Q: The target is the DUF6916 domain-containing protein from Stakelama pacifica.

Target sequence: MPEVQDYARAADQVFDVLLGDSSIAMTLVEIDKLSPHPGAMREAFSLIFRSESQLVLPQRTYSMRNRSIENAEPVGVFLVPIGRDAKGVRYQAVFN

Starting antibody Fv: VH: QVQLQQSGPGLVKPSQTLSLTCAISGDSISSSFYRSNWIRQSPSRGLEWLGRIVIFDGTYNDYALSVKSRITINPDTSKNQFSLQLNSVTPEDTAVYYCARRERGEPPYLAIWGQGTLVTVSS VL: DIQMTQSPSSLSASVGDRVTITCRASQTIILGLAWYQQKPGKAPKLLIYAASSLESGVPSRFSGSGSGTDFTLTISSLQPEDFATYYCQQKLTRITFGQGTKVEIK

Predicted complex (target, then binder):
């Protein structure tokens, strides 16, 4: 499972969201640490991904792959659409 | 209303280190997930991306392969600035240098540019 | 890295002309491509993002189109303030720019 530091290194890089024979590209645009709780085993964080398509993907787990990493293994990421504007769609993923 | 203001010397001798600073107003370099870039422009090579700084629980860099062995980009959070250092310069490093970034919360297109700094590498 | 090739390298045109500039990528671009305008002594200015979307404040005579490897910037009726150099830019991997297209007065 990737850690928050792995995602910080992937800033502004492109991820493919795999949809069978096709894919949608998204850019990792925001990372926020969630407030630490005393006794937590690790910090929770959230990611905001941005597609540049007006197509809104439904909330579910998708296989995502960082295109900038050669031979990257896909990782299951639960994505929630949280907004759409003229520039595309924002999706949130939360890691506990 | 984010603005980038560049500073640094315009003349550097061969084999020395080129050093430039980009000061930010209207945003904080200590903000969660801050990102900015250095870009240079010369008649022979056009616009050339040099590298990116990412600040999130530490500093992360991604550098262009052509300069990776010579370049360093560092933050100075107390001054709300970030810097470019390019070691062992030659006349081929003569260019106008820019800092540039995306607008916060927007897709990663370079909407915000510094004013540019001409650096001449010459004896 | 992805190479971006613009065509033509320069062109001469008159006020009122329709101007078309192309940008070809060495590989498929799956996120949008950006276009910038640069006037002498100034930093580049973002015109078009996501291949076809106009940045705020950009006149509607500018339009962008294309997908995959081939992209076009069009100025429908050239104005005196449009004489400048235009660059395309991709961000799929590390950022790369086209070599520029200079639009000059005829």
């Amino acid at each position: 499972m990737p850690e928050v530091q792995d995602y910080a290194r992937a800033a502004d890089q492109v991820f493919d969201v795999l949809l069978g024979d096709s894919s949608i590209a998204m850019t990792l645009v925001e990372i926020d640490k969630l407030s630490p709780h005393p006794g937590a085993m690790r910090e929770a964080f959230s990611l905001i991904f941005r597609s540049e398509s007006q197509l809104v993907l439904p909330q579910r787990t998708y296989s995502m792959r960082n295109r900038s990493i050669e031979n990257a293994e896909p990782v299951g990421v639960f994505l929630v659409p949280i907004g759409r504007d003229a520039k595309g769609v924002r999706y949130q993923a939360v890691f506990n | 209303q984010v603005q980038l203001q560049q500073s640094g010397p315009g003349l550097v001798k061969p084999s020395q280190t080129l050093s430039l600073t980009c000061a930010i107003s209207g945003d904080s370099i200590s903000s969660s997930f801050y990102r900015s870039n250095w870009i240079r422009q010369s008649p022979s090579r056009g616009l050339e991306w040099l590298g990116r700084i990412v600040i999130f629980d530490g500093t992360y860099n991604d550098y262009a392969l052509s300069v990776k062995s010579r370049i360093t980009i560092n933050p100075d959070t107390s001054k709300n600035q970030f810097s470019l250092q390019l070691n062992s310069v030659t006349p081929e490093d003569t260019a106008v240098y820019y800092c540039a970034r995306r607008e916060r919360g927007e897709p990663p297109y370079l909407a915000i540019w510094g004013q540019g700094t001409l650096v001449t590498v010459s004896s | 890295d992805i190479q971006m090739t613009q065509s033509p390298s320069s062109l001469s045109a008159s006020v009122g002309d329709r101007v078309t500039i192309t940008c070809r990528a060495s590989q498929t671009i799956i996120l949008g491509l950006a276009w910038y305008q640069q006037k002498p002594g100034k930093a580049p200015k973002l015109l078009i993002y996501a291949a076809s979307s106009l940045e705020s404040g950009v006149p509607s005579r500018f339009s962008g189109s294309g997908s995959g490897t081939d992209f076009t910037l069009t100025i429908s009726s050239l104005q005196p303030e449009d004489f400048a150099t235009y660059y395309c830019q991709q961000k799929l991997t590390r950022i790369t720019f086209g070599q520029g297209t200079k639009v000059e007065i005829k």

A: All structures and outcomes here are computed predictions, not measurements.

Q: Numbering each chain sequentially, with target residues unprefixed, take H:phenylalanine 33 to leucine, H:arginine 102 to lysine and H:glutamate 106 to threonine. H:Phe33 rests on Ala11 and Val29 through Ile31, H:Arg102 pairs with Asp12, and H:Glu106 with Lys87. What do these mutations do to the interaction?

A: They are predicted to tighten it, making this mutant the current lead. H:Leu33 keeps the patch except Val29, whose backbone now hydrogen-bonds to H:Lys102. H:Thr106 gives up the Lys87 salt bridge, but H:Arg52 joins H:Lys102 at Asp12. That polar network may explain the gain, though no single mutation can be credited.

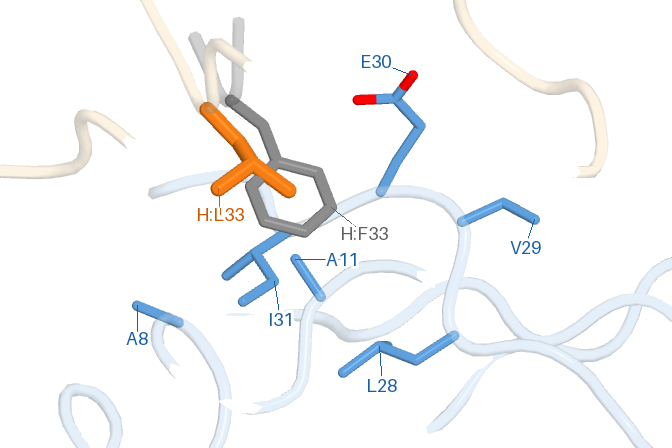
H:phenylalanine 33 to leucine near Ala11 and Ile31, with the old side chain gray, the new orange and target residues blue. In every panel, a dashed line is a polar contact in that particular model; the text counts only contacts that most of the models share.

Q: H:Pro107 lies against Arg50 and Glu52, H:Tyr109 hydrogen-bonds to Glu52, and L:Glu55 grazes Lys87. Do H:proline 107 to histidine, H:tyrosine 109 to histidine and L:glutamate 55 to tyrosine affect binding at all?

A: Yes, they weaken predicted binding. H:His107 keeps only Glu52, and the other new residues make no stable contact. Losing the proline's fit and the tyrosine's hydrogen bond probably contributes.

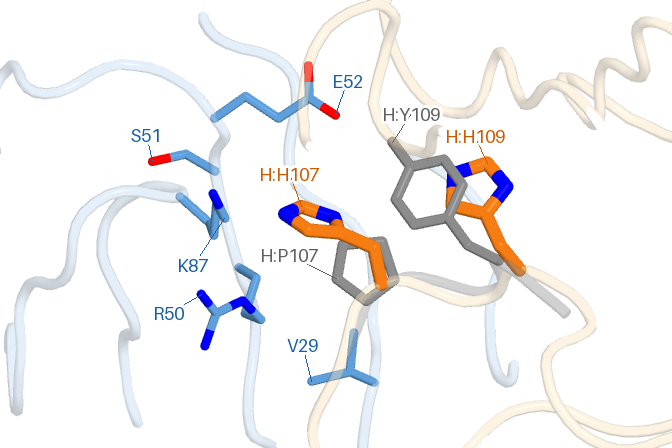
H:proline 107 and H:tyrosine 109, each to histidine, near Arg50, Glu52 and Lys87.

Q: Judge L:isoleucine 30 to valine with L:serine 53 to lysine. L:Ile30 touches Arg67, while L:Ser53 has no regular partner. Does binding drop?

A: No, it holds steady in the model, and the current lead stays. Valine still reaches Arg67 and lysine only brushes Ala86, suggesting tolerant edge positions.

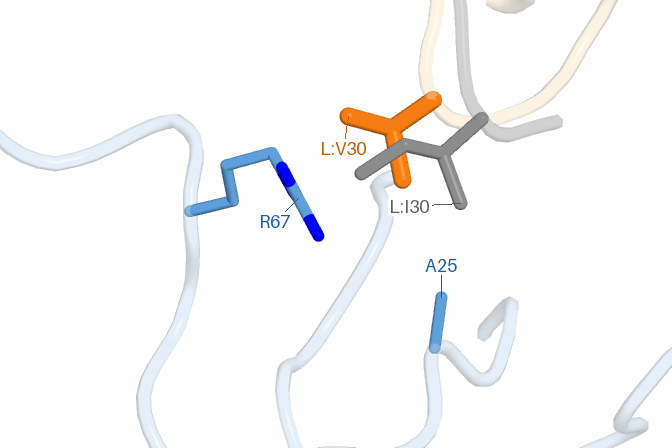
L:isoleucine 30 to valine beside Ala25 and Arg67.

Q: H:Arg35 forms salt bridges with Asp12 and Glu30, H:Arg52 with Asp12, and H:Asp57 with Lys33. Do H:arginine 35 to proline, H:arginine 52 to aspartate and H:aspartate 57 to serine improve complementarity?

A: No, predicted binding worsens sharply, and no reliable pose emerges. Removing complementary charges while placing an acid near Asp12 is a plausible cause.

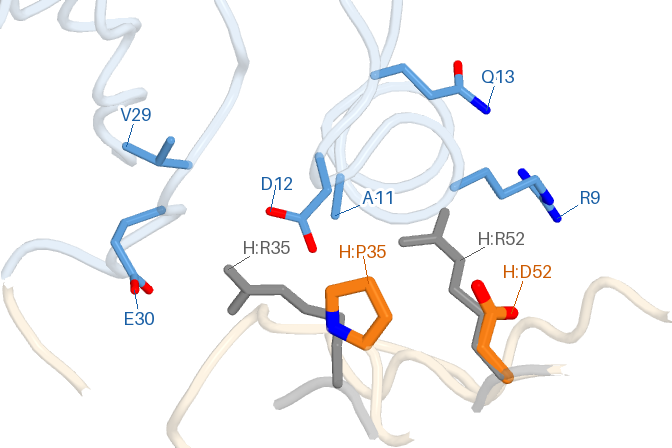
H:arginine 35 to proline and H:arginine 52 to aspartate, overlaid on the earlier pose near Asp12 and Glu30.

Q: H:Leu33 sits on Ala11, Glu30 and Ile31, and H:Pro107 on Arg50 and Glu52. Say what H:leucine 33 to tyrosine and H:proline 107 to aspartate do to the interaction.

A: They loosen it greatly in the prediction. H:Tyr33 hydrogen-bonds to Asp32 and H:Asp107 to Thr27, but salt bridges to Lys33 and Glu30 disappear. The aspartate also lies near Glu52, which probably repels it.

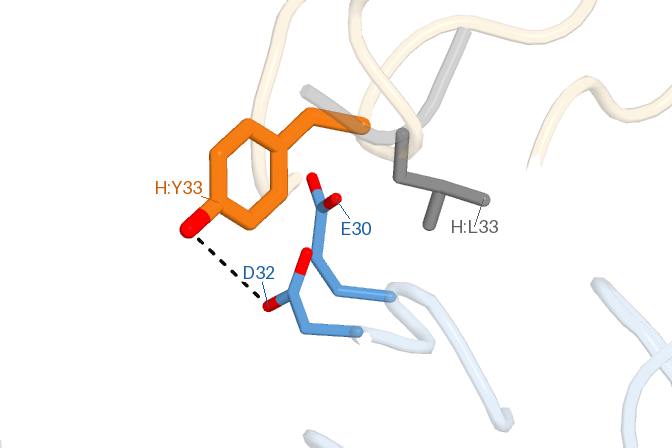
H:leucine 33 to tyrosine near Glu30 and Asp32, with the old binder overlaid on the new pose.

Q: H:Phe56 nestles among Val4, Ala8, Ile31 and Lys33, while L:Leu31 contacts Val14, Ala25 and Glu52. Do H:phenylalanine 56 to isoleucine and L:leucine 31 to methionine do anything to binding?

A: Yes, modelled binding is much weaker. Both keep their neighbours and methionine adds Met26 and Ser51, yet H:Arg35 loses Asp12 and the Val29 backbone. The aromatic ring may help seat the heavy chain for those bonds.

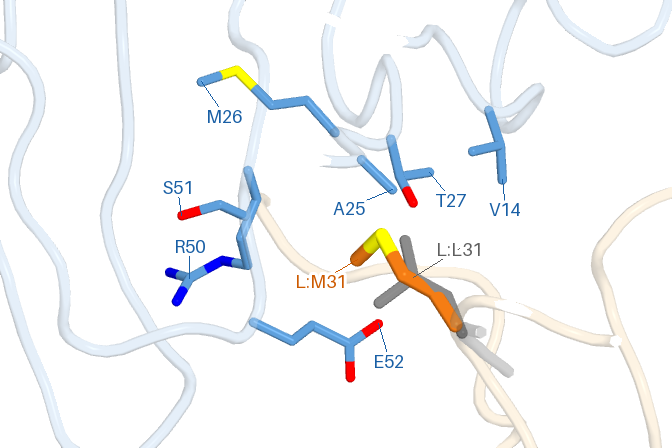
L:leucine 31 to methionine among Val14, Ala25, Met26 and Glu52.

Q: Judge H:phenylalanine 56 to aspartate, H:threonine 106 to lysine and L:tyrosine 49 to arginine. H:Phe56 covers that largely nonpolar patch, H:Thr106 skims Val29, Arg50 and Lys87, and L:Tyr49 leans on Lys87. Does binding drop?

A: Yes, it is predicted to drop steeply, leaving no trustworthy pose. An acid on a nonpolar patch and added positive charges near Lys87 could both be costly.

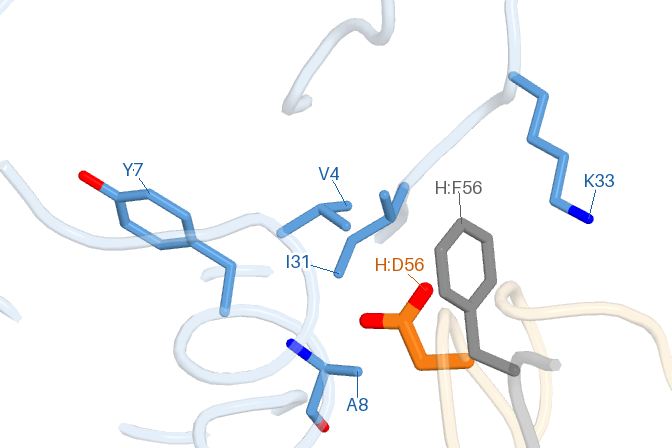
H:phenylalanine 56 to aspartate, overlaid on the earlier pose near Val4, Ala8 and Ile31.

Q: L:Leu31 meets Val14, Ala25 and Glu52, while L:Lys91 just reaches Asp12. Do L:leucine 31 to lysine and L:lysine 91 to tyrosine improve complementarity?

A: Yes, predicted binding improves, and both mutations enter the current lead. L:Tyr91 lies against Glu52 and hydrogen-bonds to it, whereas L:Lys31 only grazes it. H:Asp57 gains a bond to Gln5, although H:Arg52 loses its polar contacts. The contacts point toward the tyrosine without isolating its effect.

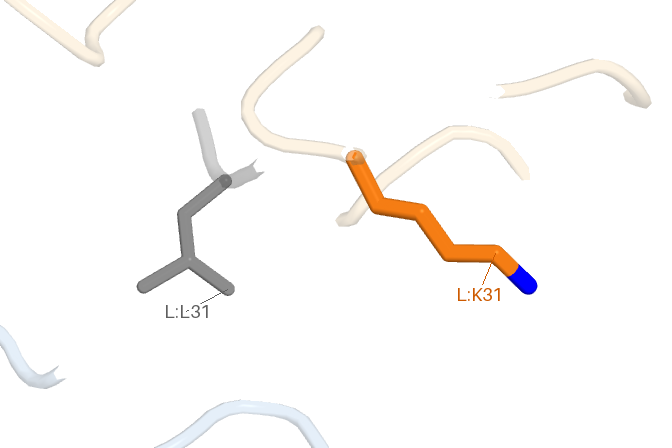
L:leucine 31 to lysine, with the old binder overlaid on the new pose and no target residue near enough to draw.

Q: H:Gly105 hydrogen-bonds to Arg50 through its backbone, and L:Thr93 brushes Ser68. What do H:glycine 105 to leucine and L:threonine 93 to glycine do to the interaction?

A: They tighten it in the model, and this mutant becomes the current lead. H:Leu105 keeps the backbone bond, L:Gly93 has no lasting contact, and H:Arg104 gains a salt bridge to Glu30. Leucine may restrain the loop, but the mutated residues' own contacts do not explain the gain.

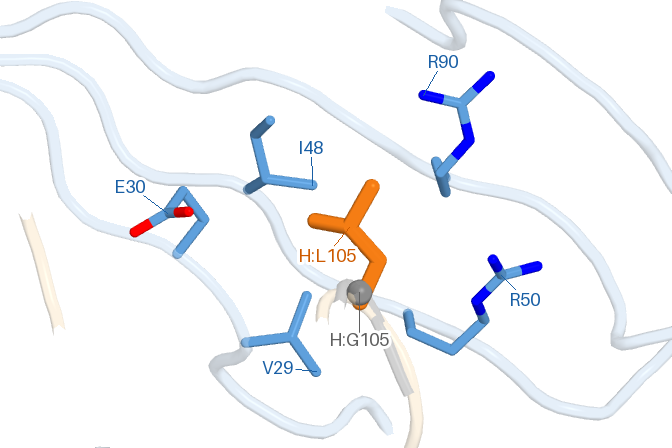
H:glycine 105 to leucine near Glu30, Ile48 and Arg50.

Q: H:Arg35 engages Ala11, Asp12 and the Val29 backbone, while L:Ala50 scarcely meets Glu52. Do H:arginine 35 to tyrosine and L:alanine 50 to asparagine change binding at all?

A: Yes, they severely weaken predicted binding. L:Asn50 bonds to the Glu52 backbone, but H:Tyr35 merely skims Glu30. A neutral ring apparently cannot replace arginine's charge and hydrogen bonding.

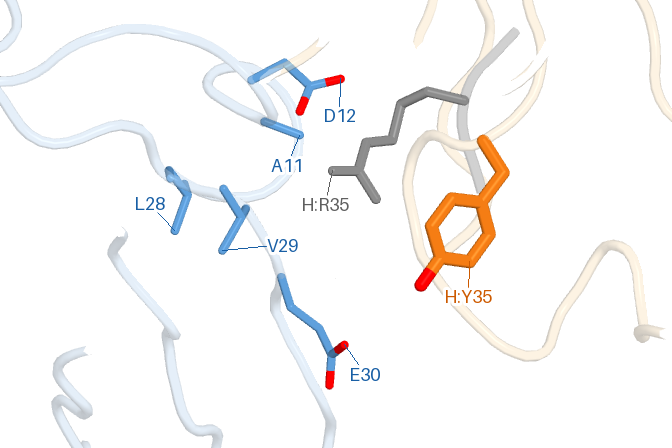
H:arginine 35 to tyrosine near Asp12, Val29 and Glu30.

Q: Judge H:serine 32 to proline, L:tyrosine 49 to valine and L:alanine 50 to proline. H:Ser32 lightly touches Glu30 through Asp32, L:Tyr49 rests on Lys87, and L:Ala50 grazes Glu52. Does binding drop?

A: Yes, computed binding drops. H:Pro32 brushes Ile31 and L:Pro50 settles against Glu52, but L:Val49 hardly reaches Lys87, which trades its H:Glu103 salt bridge for one with L:Glu55. Poorer packing around Lys87 may contribute.

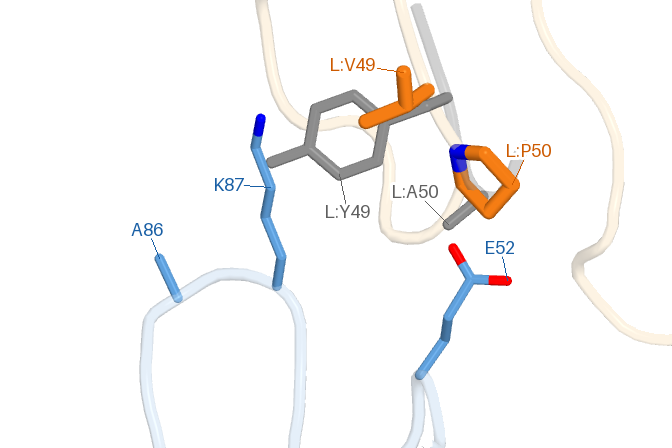
L:tyrosine 49 to valine and L:alanine 50 to proline beside Glu52, Ala86 and Lys87.

Q: H:Leu33 covers Ala11, Glu30 and Ile31, and L:Tyr91 bonds to Glu52. Do H:leucine 33 to tyrosine and L:tyrosine 91 to lysine improve complementarity?

A: No, predicted binding is far worse. H:Tyr33 adds a bond to the Tyr7 backbone, and L:Lys91 bonds to Thr27 and pairs with Glu52, so the contacts offer little explanation. Burying these polar groups may cost more than their bonds repay.

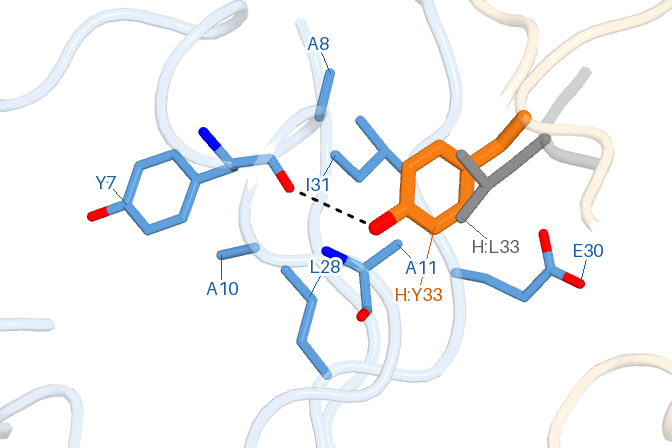
H:leucine 33 to tyrosine near Tyr7, Ala11 and Ile31.

Q: With H:Leu33 on that same patch and L:Gly32 just touching Glu52, what do H:leucine 33 to phenylalanine and L:glycine 32 to serine do to the interaction?

A: Nothing notable; the modelled interaction holds, and the current lead is kept. Phenylalanine regains Val29, serine still grazes Glu52, and H:Arg104 loses Glu30. The patch seems to accept either hydrophobic side chain.

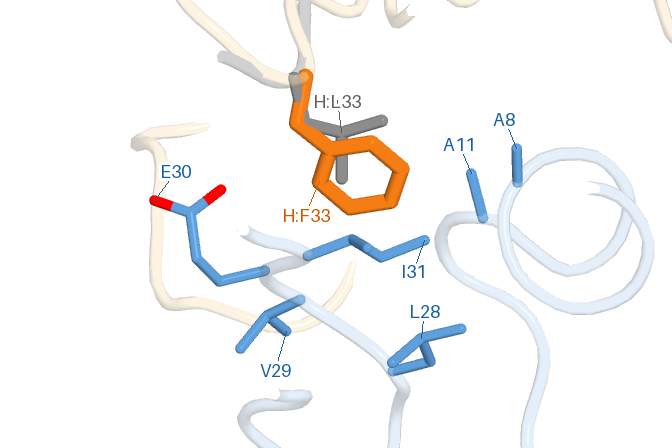
H:leucine 33 to phenylalanine near Ala11, Val29 and Ile31.

Q: In the current lead, H:Arg52 again holds Asp12 and the Arg9 and Ala11 backbones, while H:Tyr109 skims Glu52 and Lys87. Do H:arginine 52 to aspartate and H:tyrosine 109 to valine affect binding?

A: Yes, it is expected to weaken greatly. Neither replacement keeps a stable contact. H:Arg35 takes over the vacated backbone sites but abandons Asp12 and Val29, suggesting that one arginine cannot do both jobs.

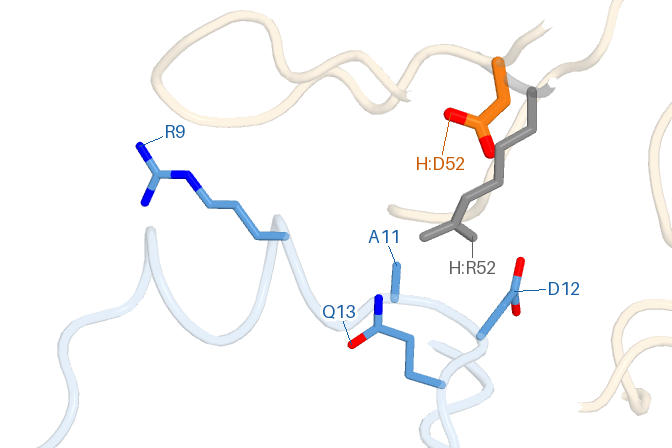
H:arginine 52 to aspartate near Arg9, Ala11 and Asp12.

Q: From those same contacts, judge H:arginine 52 to lysine with H:tyrosine 109 to glycine. Does binding drop?

A: Yes, predicted binding falls sharply. H:Lys52 only brushes Ala11, H:Gly109 has no steady partner, and H:Pro107 loses Thr27 and Glu52. Charge alone may not replace arginine's branched hydrogen-bonding group, though glycine could also unsettle its loop.

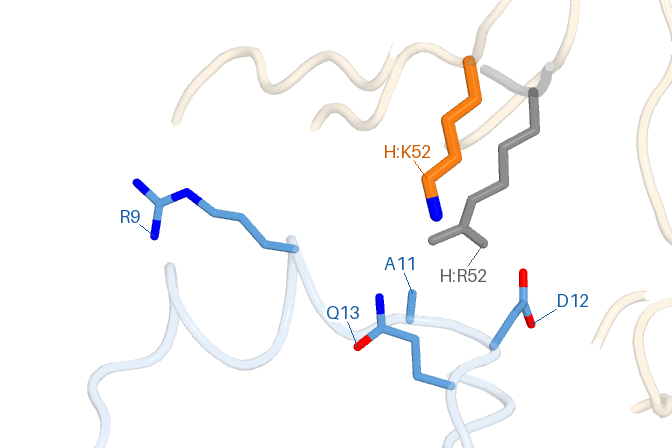
H:arginine 52 to lysine near Arg9, Ala11 and Asp12.

Q: H:Asp57 bonds to Gln5 and pairs with Lys33, while H:Thr106 grazes Asp12, Val29 and Lys87. Do H:aspartate 57 to glycine and H:threonine 106 to glycine improve complementarity?

A: No, binding worsens in the model. H:Gly57 loses both partners, and H:Gly106 only skims Val29 and Arg50. The missing acid is a likely cause, perhaps alongside extra loop flexibility.

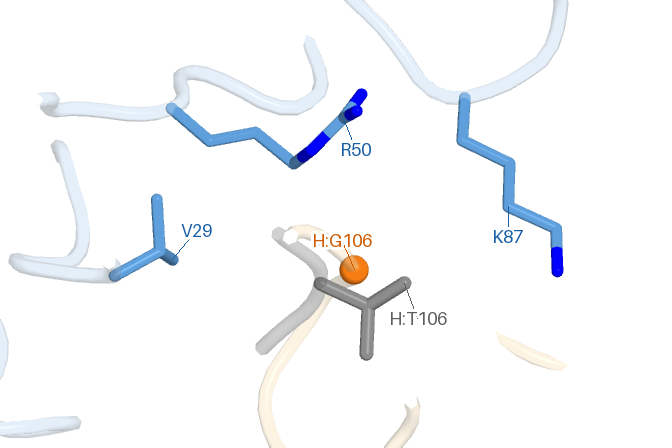
H:threonine 106 to glycine near Val29, Arg50 and Lys87.

Q: H:Arg35 holds Ala11, Asp12 and Val29, and H:Pro107 fits against Thr27, Arg50 and Glu52. Say what H:arginine 35 to glycine and H:proline 107 to arginine do to the interaction.

A: They are predicted to loosen it drastically, with a pose too uncertain to interpret. Plausibly, Asp12 loses a partner while a bulky positive side chain crowds Arg50.

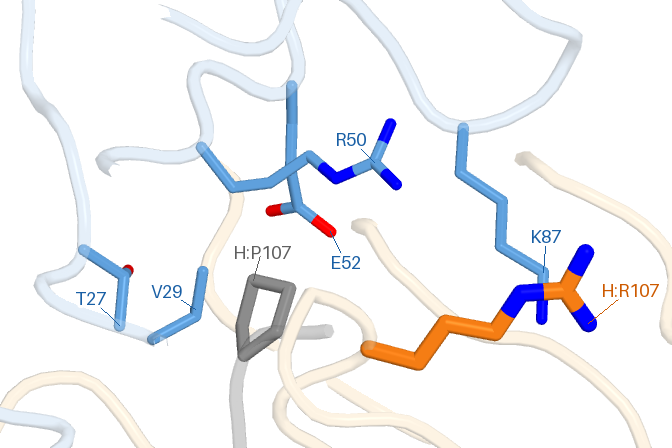
H:proline 107 to arginine, overlaid on the earlier pose near Thr27, Arg50 and Glu52.

Q: H:Asp57 engages Gln5 and Lys33, the H:Leu105 backbone bonds to Arg50, and L:Ala50 brushes Glu52. Do H:aspartate 57 to glutamate, H:leucine 105 to alanine and L:alanine 50 to lysine do anything to binding?

A: Yes, computed binding is far weaker. H:Ala105 adds a backbone bond to Glu30, and L:Lys50 bonds to the Glu52 and Ala86 backbones. However, H:Glu57 loses the Gln5 bond and Lys33 salt bridge and approaches Glu43, so the longer acid probably misplaces its charge.

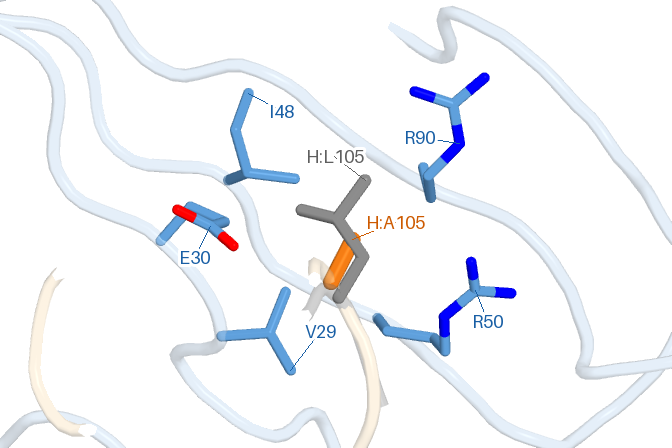
H:leucine 105 to alanine near Glu30, Ile48 and Arg50.

Q: Which design is best overall?

A: The current lead, predicted to bind far better than the start, with a confidently modelled interface. It carries H:Leu33, H:Lys102, H:Leu105, H:Thr106, L:Lys31, L:Tyr91 and L:Gly93.

Its sequence: VH: QVQLQQSGPGLVKPSQTLSLTCAISGDSISSSLYRSNWIRQSPSRGLEWLGRIVIFDGTYNDYALSVKSRITINPDTSKNQFSLQLNSVTPEDTAVYYCARKERLTPPYLAIWGQGTLVTVSS VL: DIQMTQSPSSLSASVGDRVTITCRASQTIIKGLAWYQQKPGKAPKLLIYAASSLESGVPSRFSGSGSGTDFTLTISSLQPEDFATYYCQQYLGRITFGQGTKVEIK

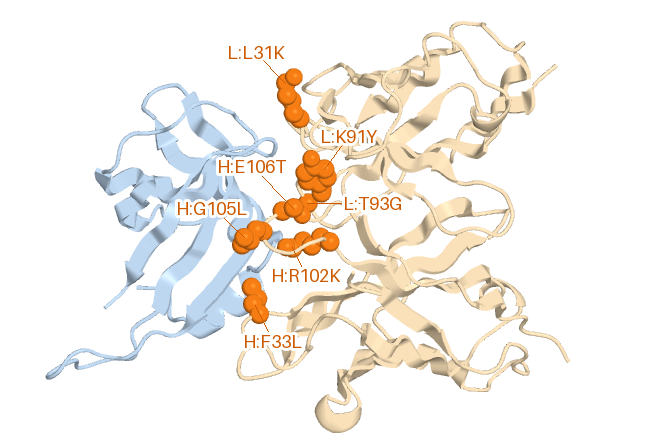
The whole final complex, with the target pale blue, the binder pale orange and side chains that differ from the start as orange spheres.

Q: What does this target want from a binder?

A: The predictions favor precisely placed charges: H:Arg35, H:Arg52 and H:Lys102 around Asp12, with the arginines also bonding to the target's backbone, plus H:Arg104 at Glu30, H:Glu103 at Lys87 and the short acid H:Asp57 at Lys33.

For packing, they favor H:Phe56 on Val4, Ala8 and Ile31, leucine or phenylalanine at H:33, and compact H:Pro107 beside Arg50. Tyrosines suit L:49 against Lys87 and L:91 against Glu52. H:Tyr60 on Ala8 and Arg9 and L:Leu92 on Val14 and Arg67 also make contact, but are never varied.

Because the mutations come in groups, individual preferences remain inferences. The predictions argue against tyrosine at H:33, acids at H:52, H:56 or H:107, and replacing H:Tyr109 or the arginines around Asp12. Even substitutions that keep the charge deserve caution, and new hydrogen bonds elsewhere repeatedly fail to offset a disturbed salt-bridge network.